# Editing a minibinder against type III pantothenate kinase

The target is type III pantothenate kinase from Cereibacter sphaeroides.

Target sequence: MLLAIDCGNTNTVFSIWDGTQFLATWRIATDHKRTADEYHVWLSTLLSLTRIEARITEAVISSTVPRVVFNLRVLCNRYYDCRPLVVGKPECRLPVAPRVDQGTTVGPDRLVNTVAGYHLHGGNLIVVDFGTATTFDVVDADGAYIGGVIAPGVNLSLEALHMAAAALPHVDVTKPPHAIGTNTVACIQSGVYWGYIGLVEGIVRQIRLERHAPMKVIATGGLAPLFDQGFDLFDKVEDDLTMQGLVLIHQYNKELE

Starting binder sequence: GSMTLREVAEGLGPDVADVVAEARRQGLPYAADEPIEYTDDNFDEFAQQMEDIADGAEARRRQ

In silico complex, binder last:
Amino acid sequence: MLLAIDCGNTNTVFSIWDGTQFLATWRIATDHKRTADEYHVWLSTLLSLTRIEARITEAVISSTVPRVVFNLRVLCNRYYDCRPLVVGKPECRLPVAPRVDQGTTVGPDRLVNTVAGYHLHGGNLIVVDFGTATTFDVVDADGAYIGGVIAPGVNLSLEALHMAAAALPHVDVTKPPHAIGTNTVACIQSGVYWGYIGLVEGIVRQIRLERHAPMKVIATGGLAPLFDQGFDLFDKVEDDLTMQGLVLIHQYNKELE
Amino acid sequence: GSMTLREVAEGLGPDVADVVAEARRQGLPYAADEPIEYTDDNFDEFAQQMEDIADGAEARRRQ
């Protein structure tokens, strides 16, 4: 069995892949100090409760949190007797080549999503991820990663607004009934909802102009369905892009051995 | 906090002797049981350095 681990700033996601399908997926809050033994107790309990009898023998890790990678590697070595493949390390070969300025490090999560996106949809492609940040990643017709855009995440923007004006209420991200709000909650909802639609449209338009080509737009991240309501922003919403990308990268590296 | 190259080897997999030799090649001539100090503030850099040592030891063993 393959253990795929996606460590983000907020949540760390663990998936079990049997060679043909995902058998399980679990989430734990990202904690910089969580030990390999704590991960093992948690994961072994979940495997037992779901009656997954499969033995983990291989692992692949993508992380935006360097501190967590060390402990996840200890987990894999100590308890599963395997050396995980870590996206972003030199030994992890990617089926796409980044074409970015020398010395530039592209976040491993962005590379993983582009691998999956290109596999599913081909290039010329824009991958929009509504995660901690709102990211746009561009893949050309040949599958090369040619760069992208980083914008504030939807929830981060709401947090910043609350921090700047503490009297403003906490607001859920929803589509408001009218663009012009007549109370503070409605004003905030409208600004976030219509603002992020405009942000996506504006950025996609500029990328298409620069590329002089039609480009597919796919979206991922938990908020993507909210913005996919009748505006033709996205050709497709892909829910499980990161985990699919991790499996593809692992398979690619296994075939190179 | 502190960690030894023996603990790095036990956690990440390569033999202790290979980890010690690789650390020396990278300019970090610690003994196997010599405590290497780190802080919460520099742990990311420390962890990366320990991973580089273990990865270098593993790469040399595979050659």

All structures and outcomes described here are computed predictions, not laboratory measurements.

## Helices 1 and 3 and the loop at position 13

What does Q48E, in the binder's helix 3, do?

Result: The candidate is a better predicted binder and becomes the baseline. Gln48 only grazes the target's Lys89, whereas Glu48 rests against the target's Pro66. A negative charge may suit the neighbourhood of Lys89, although no salt bridge appears in this candidate.

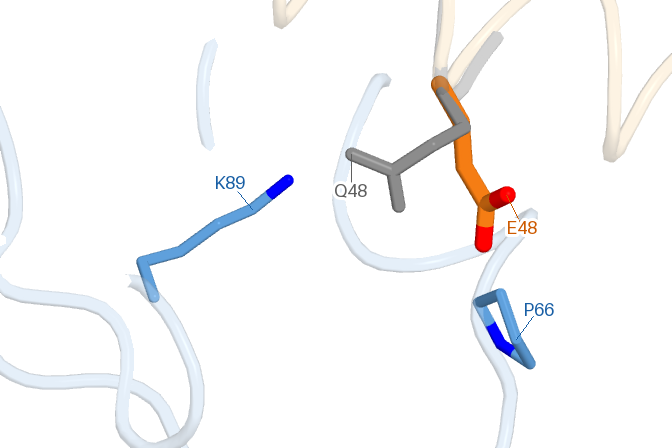
Q48E, with the old side chain in gray, the new one in orange and the target's Pro66 and Lys89 in blue. Only one of the repeated predictions is pictured each time, with dashes for its possible hydrogen bonds; the text follows the consensus of the predictions, so the two can differ.

How does G11K, in helix 1, fare?

Result: It is predicted to strengthen binding and joins the baseline. Lys11 keeps glycine's backbone hydrogen bond to the target's Asn77 and adds packing against target Phe70 and Val74. Binder Phe43 also gains contact with Phe70. The extra packing seems to outweigh two costs: Lys11 sits near the target's positive Arg78, and binder Glu51 loses its salt bridge to target Arg73.

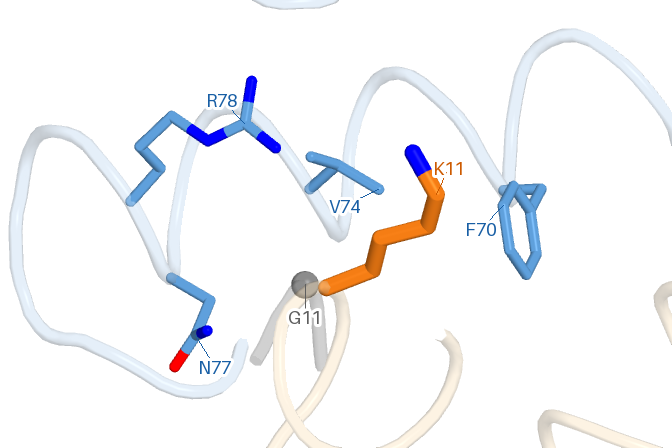
G11K beside the target's Phe70, Val74, Asn77 and Arg78.

What about G13H, in the loop after helix 1?

Result: This is a much poorer predicted binder, so Gly13 stays. Histidine lies against the target's Asn77, which glycine hardly reaches, but that does not explain the loss. The loop may need a backbone shape that glycine adopts more easily.

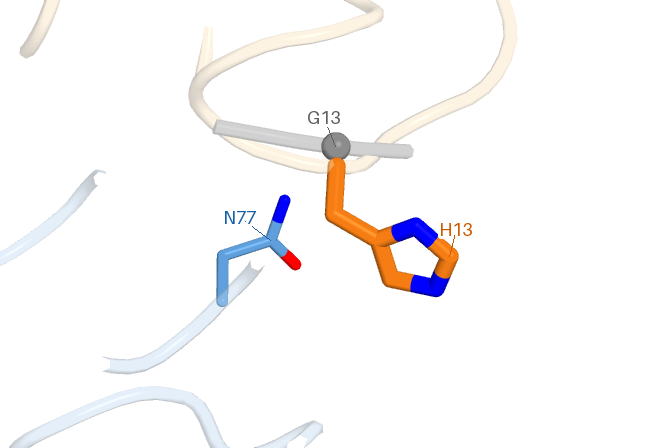
G13H and the target's Asn77.

What happens when E51K reverses a charge in helix 3?

Result: Predicted binding weakens greatly, and the edit is dropped. Glu51 packs against the target's Phe70 and Arg73, hydrogen-bonds to the Phe70 backbone and pairs with target Lys89. With lysine, the binder cannot be placed reliably, plausibly because Arg73 and Lys89 repel the new positive charge.

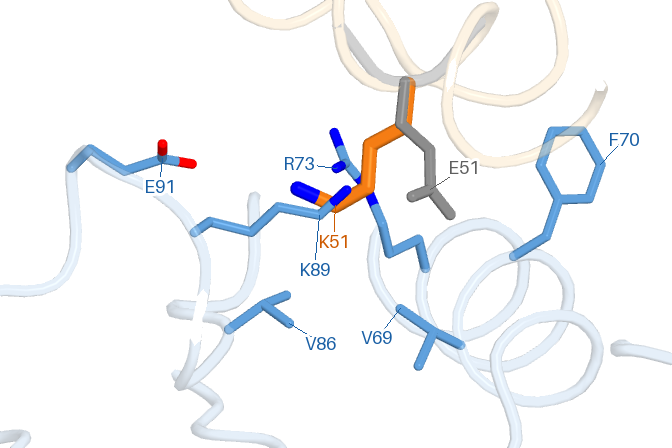
E51K laid onto the baseline's pose, with target residues including Phe70, Arg73 and Lys89.

How does K11L, in helix 1, compare?

Result: Predicted binding is about the same, and the baseline keeps Lys11. Leucine makes the same contacts with the target's Phe70, Val74 and Asn77 without putting a positive charge near Arg78. This suggests that lysine contributes mainly through the hydrocarbon part of its side chain.

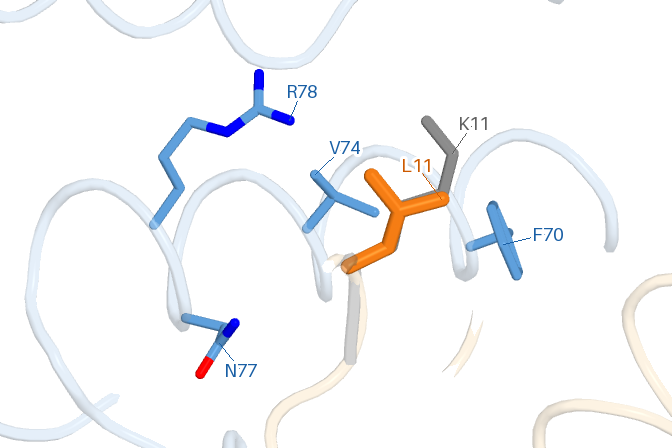
K11L with the target's Phe70, Val74, Asn77 and Arg78.

What does a threonine in the loop, G13T, do?

Result: It is predicted to weaken binding sharply and is set aside. Thr13 makes fuller contact with the target's Asn77 than glycine does, and binder Glu48 settles against target Pro66, but binder Leu12 loses target Arg73. A branched side chain here may distort the end of helix 1.

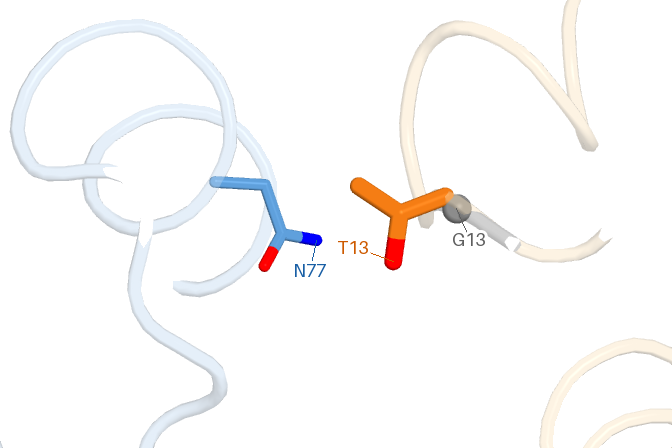
G13T next to the target's Asn77.

And L12Y, in helix 1?

Result: The candidate is a far poorer predicted binder, so Leu12 remains. Leucine nestles against the target's Phe70 and Arg73, while the tyrosine version has no dependable bound structure. Its longer, rigid ring and polar hydroxyl probably do not fit that space.

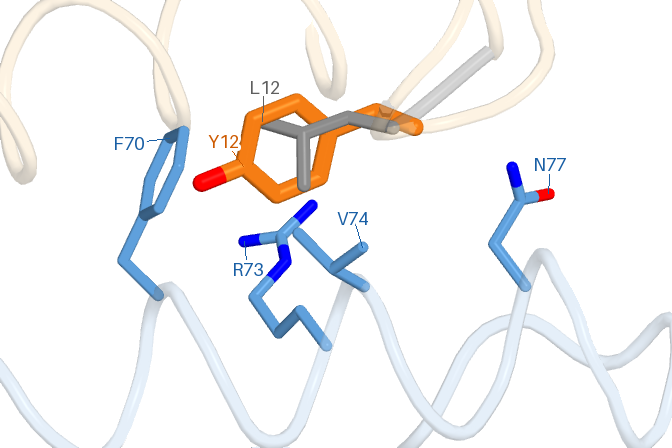
L12Y superimposed on the baseline's pose, with the target's Phe70, Arg73, Val74 and Asn77.

## Helix 3 and the loop before it

What follows from D55R, further along helix 3?

Result: The edit is predicted to weaken binding greatly and is not kept. Asp55 forms salt bridges with the target's Arg73 and Arg83, despite lying near its Glu91. With arginine, the binder's placement becomes uncertain. The likely cause is that attraction to the target's arginines turns into repulsion.

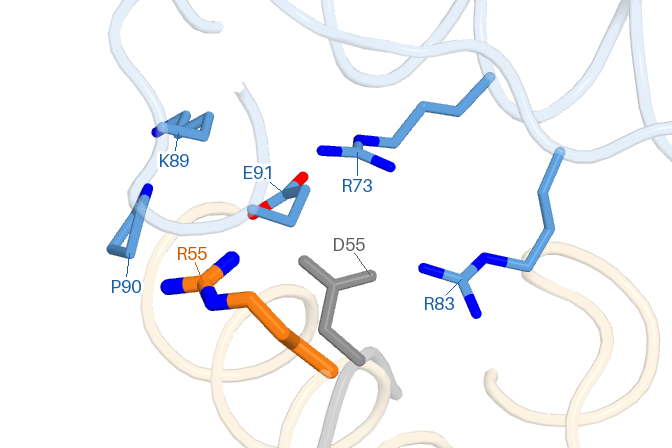
D55R among the target's Arg73, Arg83, Lys89, Pro90 and Glu91.

How does A47M, also in helix 3, turn out?

Result: It gives a much poorer predicted binder, and Ala47 stays. Both side chains touch the target's Phe70, but with methionine, binder Phe43 loses its contact with that ring. The longer side chain may crowd a spot that alanine already fills.

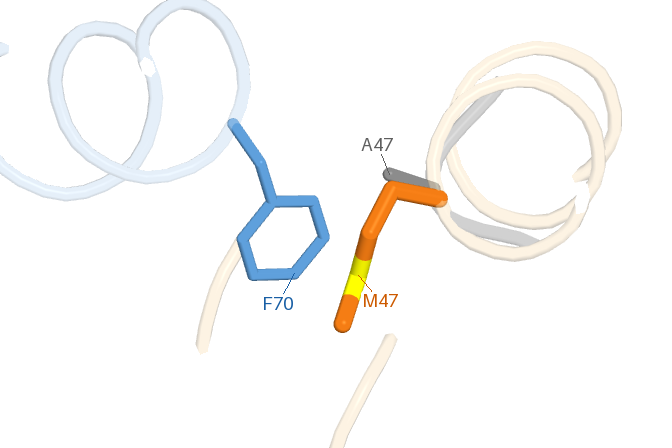
A47M and the target's Phe70.

What is the effect of D40E, in the loop before helix 3?

Result: Predicted binding is essentially unchanged, so Asp40 is retained. Glu40 preserves the backbone hydrogen bond to the target's Arg67 and adds a salt bridge to it. That pairing may be worth little once the cost of holding a more flexible side chain in place is paid.

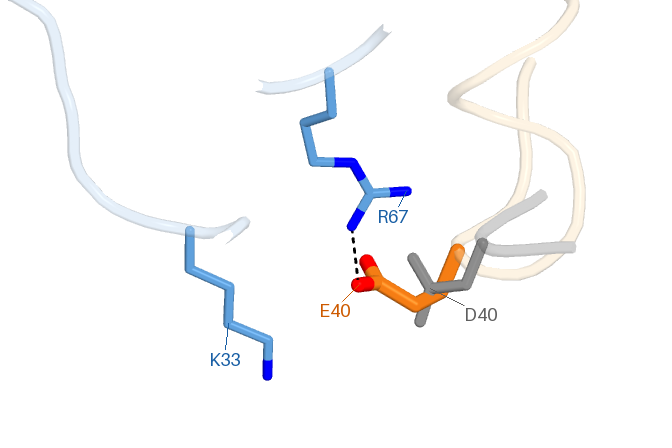
D40E with the target's Lys33 and Arg67.

What does F43W change in helix 3?

Result: The candidate is about level with the baseline in predicted binding, and Phe43 stays. Like phenylalanine, tryptophan lies against the target's Arg67 and Phe70, and it adds a hydrogen bond to the Arg67 backbone. The aromatic packing they share appears to matter more than that bond.

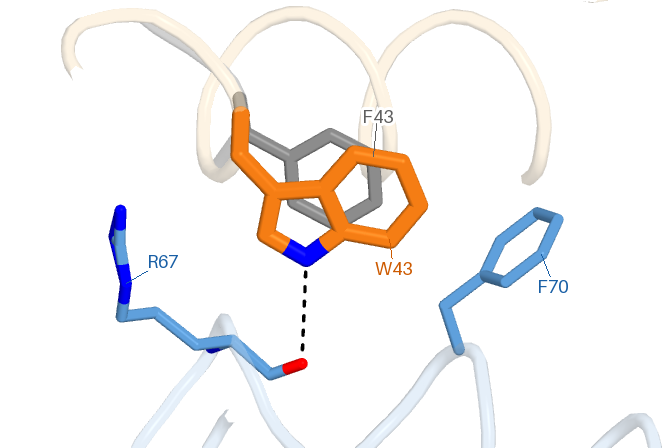
F43W beside the target's Arg67 and Phe70.

## Positions facing the target's Asn77, Pro66 and Phe70

What happens with E10D, in helix 1?

Result: It makes little difference to predicted binding and is not carried forward. Glu10 only brushes the target's Asn77 in the baseline, whereas Asp10 hydrogen-bonds to it through the backbone. Such a bond needs no particular side chain, which may be why either acid serves.

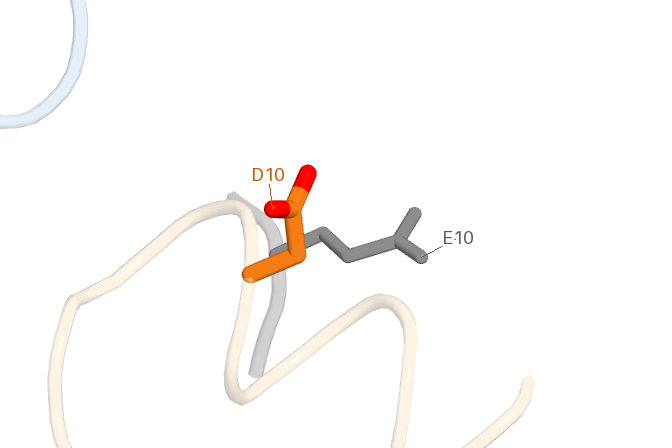
E10D, with no target residue near enough to be drawn.

How does the same exchange in helix 3, E48D, fare?

Result: This is a far poorer predicted binder, so Glu48 remains. In the current baseline, Glu48 makes only glancing contact with the target's Pro66 and Lys89. Asp48 forms a salt bridge with Lys89, and binder Glu51 regains its bridge to target Arg73. These apparent gains leave the outcome unexplained.

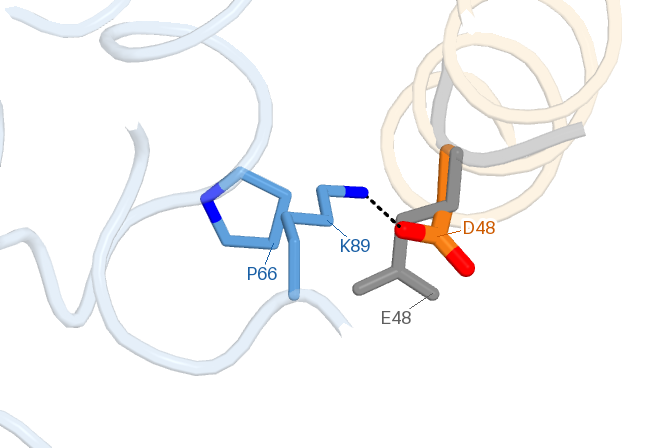
E48D with the target's Pro66 and Lys89.

What about G13Y, in the loop after helix 1?

Result: Binding is predicted to weaken greatly, and Gly13 is kept. Tyrosine, like glycine, scarcely meets the target's Asn77, so the contacts offer no explanation. That histidine, threonine and tyrosine all fare badly suggests that the loop depends on glycine's backbone freedom.

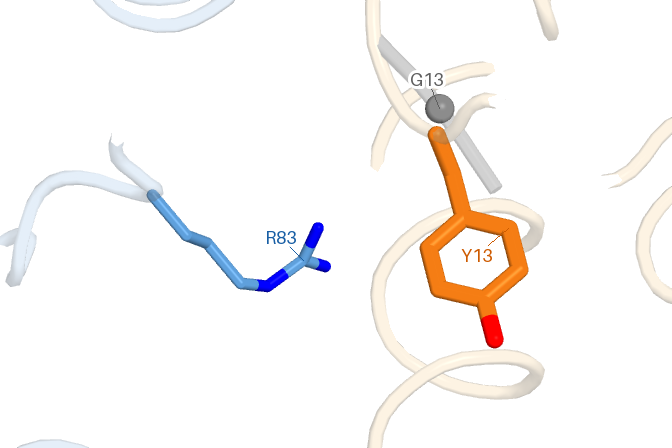
G13Y and the target's Arg83.

What does E51M do in helix 3?

Result: The candidate is a far better predicted binder and becomes the baseline. Met51 gives up glutamate's salt bridge to the target's Lys89 and its hydrogen bond to the Phe70 backbone. It still packs against target Phe70 and Arg73 and now reaches Pro66 and Val69, while binder Ala47 also gains Pro66. This largely nonpolar patch probably suits a flexible hydrophobic side chain better than either charge, since a charged group must shed water to sit there.

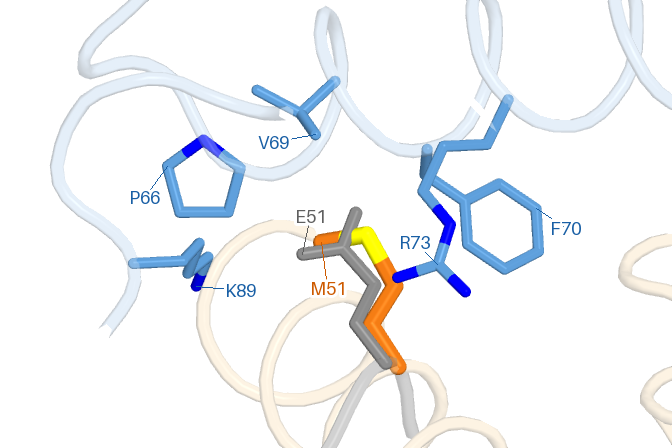
E51M among the target's Pro66, Val69, Phe70, Arg73 and Lys89.

How does L12A, in helix 1, compare?

Result: It is predicted to weaken binding severely, and the baseline keeps Leu12. Leucine rests on the target's Phe70, and with alanine no trustworthy bound arrangement emerges. Together with L12Y, this points to a site that needs a nonpolar side chain of about leucine's size.

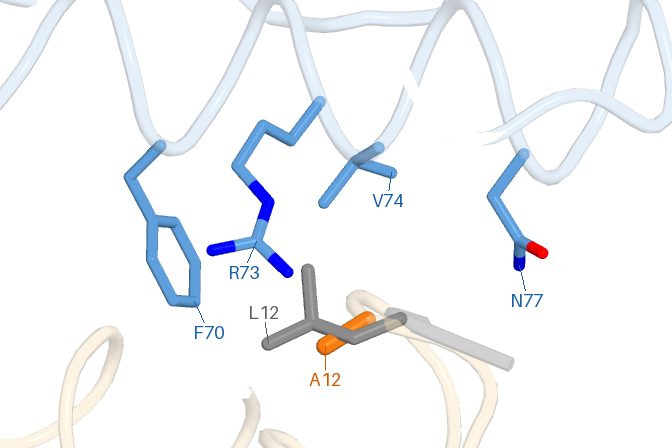
L12A with the target's Phe70, Arg73, Val74 and Asn77.

## The interface as a whole

The best design carries Q48E, G11K and E51M. It is a far better predicted binder than the starting design, and its interface is modelled with confidence.

Final binder sequence: GSMTLREVAEKLGPDVADVVAEARRQGLPYAADEPIEYTDDNFDEFAEQMMDIADGAEARRRQ

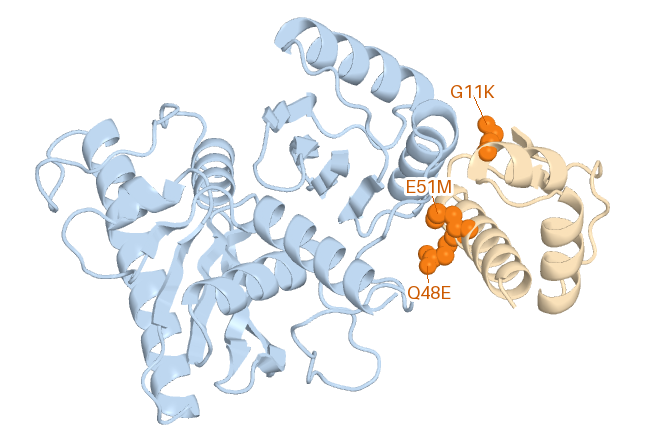
The whole final complex, with the target in pale blue, the binder in pale orange and side chains that differ from the start as orange spheres.

The predictions favor a close-fitting nonpolar surface around the target's Phe70, extending to its Pro66, Val69 and Val74. On the binder, this means methionine at 51, leucine at 12, a small alanine at 47, an aromatic ring at 43 and a side chain with some hydrocarbon length, such as lysine or leucine, at 11. Binder Met3 also touches Phe70, though no candidate tests it.

Around that core, they favor acidic residues facing the target's positive charges. Binder Asp55 pairs with Arg73 and Arg83, Glu48 with Lys89, Asp40 with Lys33 and Arg67, and the untested Asp44 with Arg67. Either acid serves at binder positions 10 and 40, but position 48 prefers glutamate to both aspartate and glutamine.

The predictions argue against a positive charge at binder position 51 or 55, a bulky residue at 47, a much larger or smaller one at 12, and replacing Gly13. An added hydrogen bond or salt bridge is not enough on its own to strengthen predicted binding, and the largest gain comes with trading such bonds for broader nonpolar packing.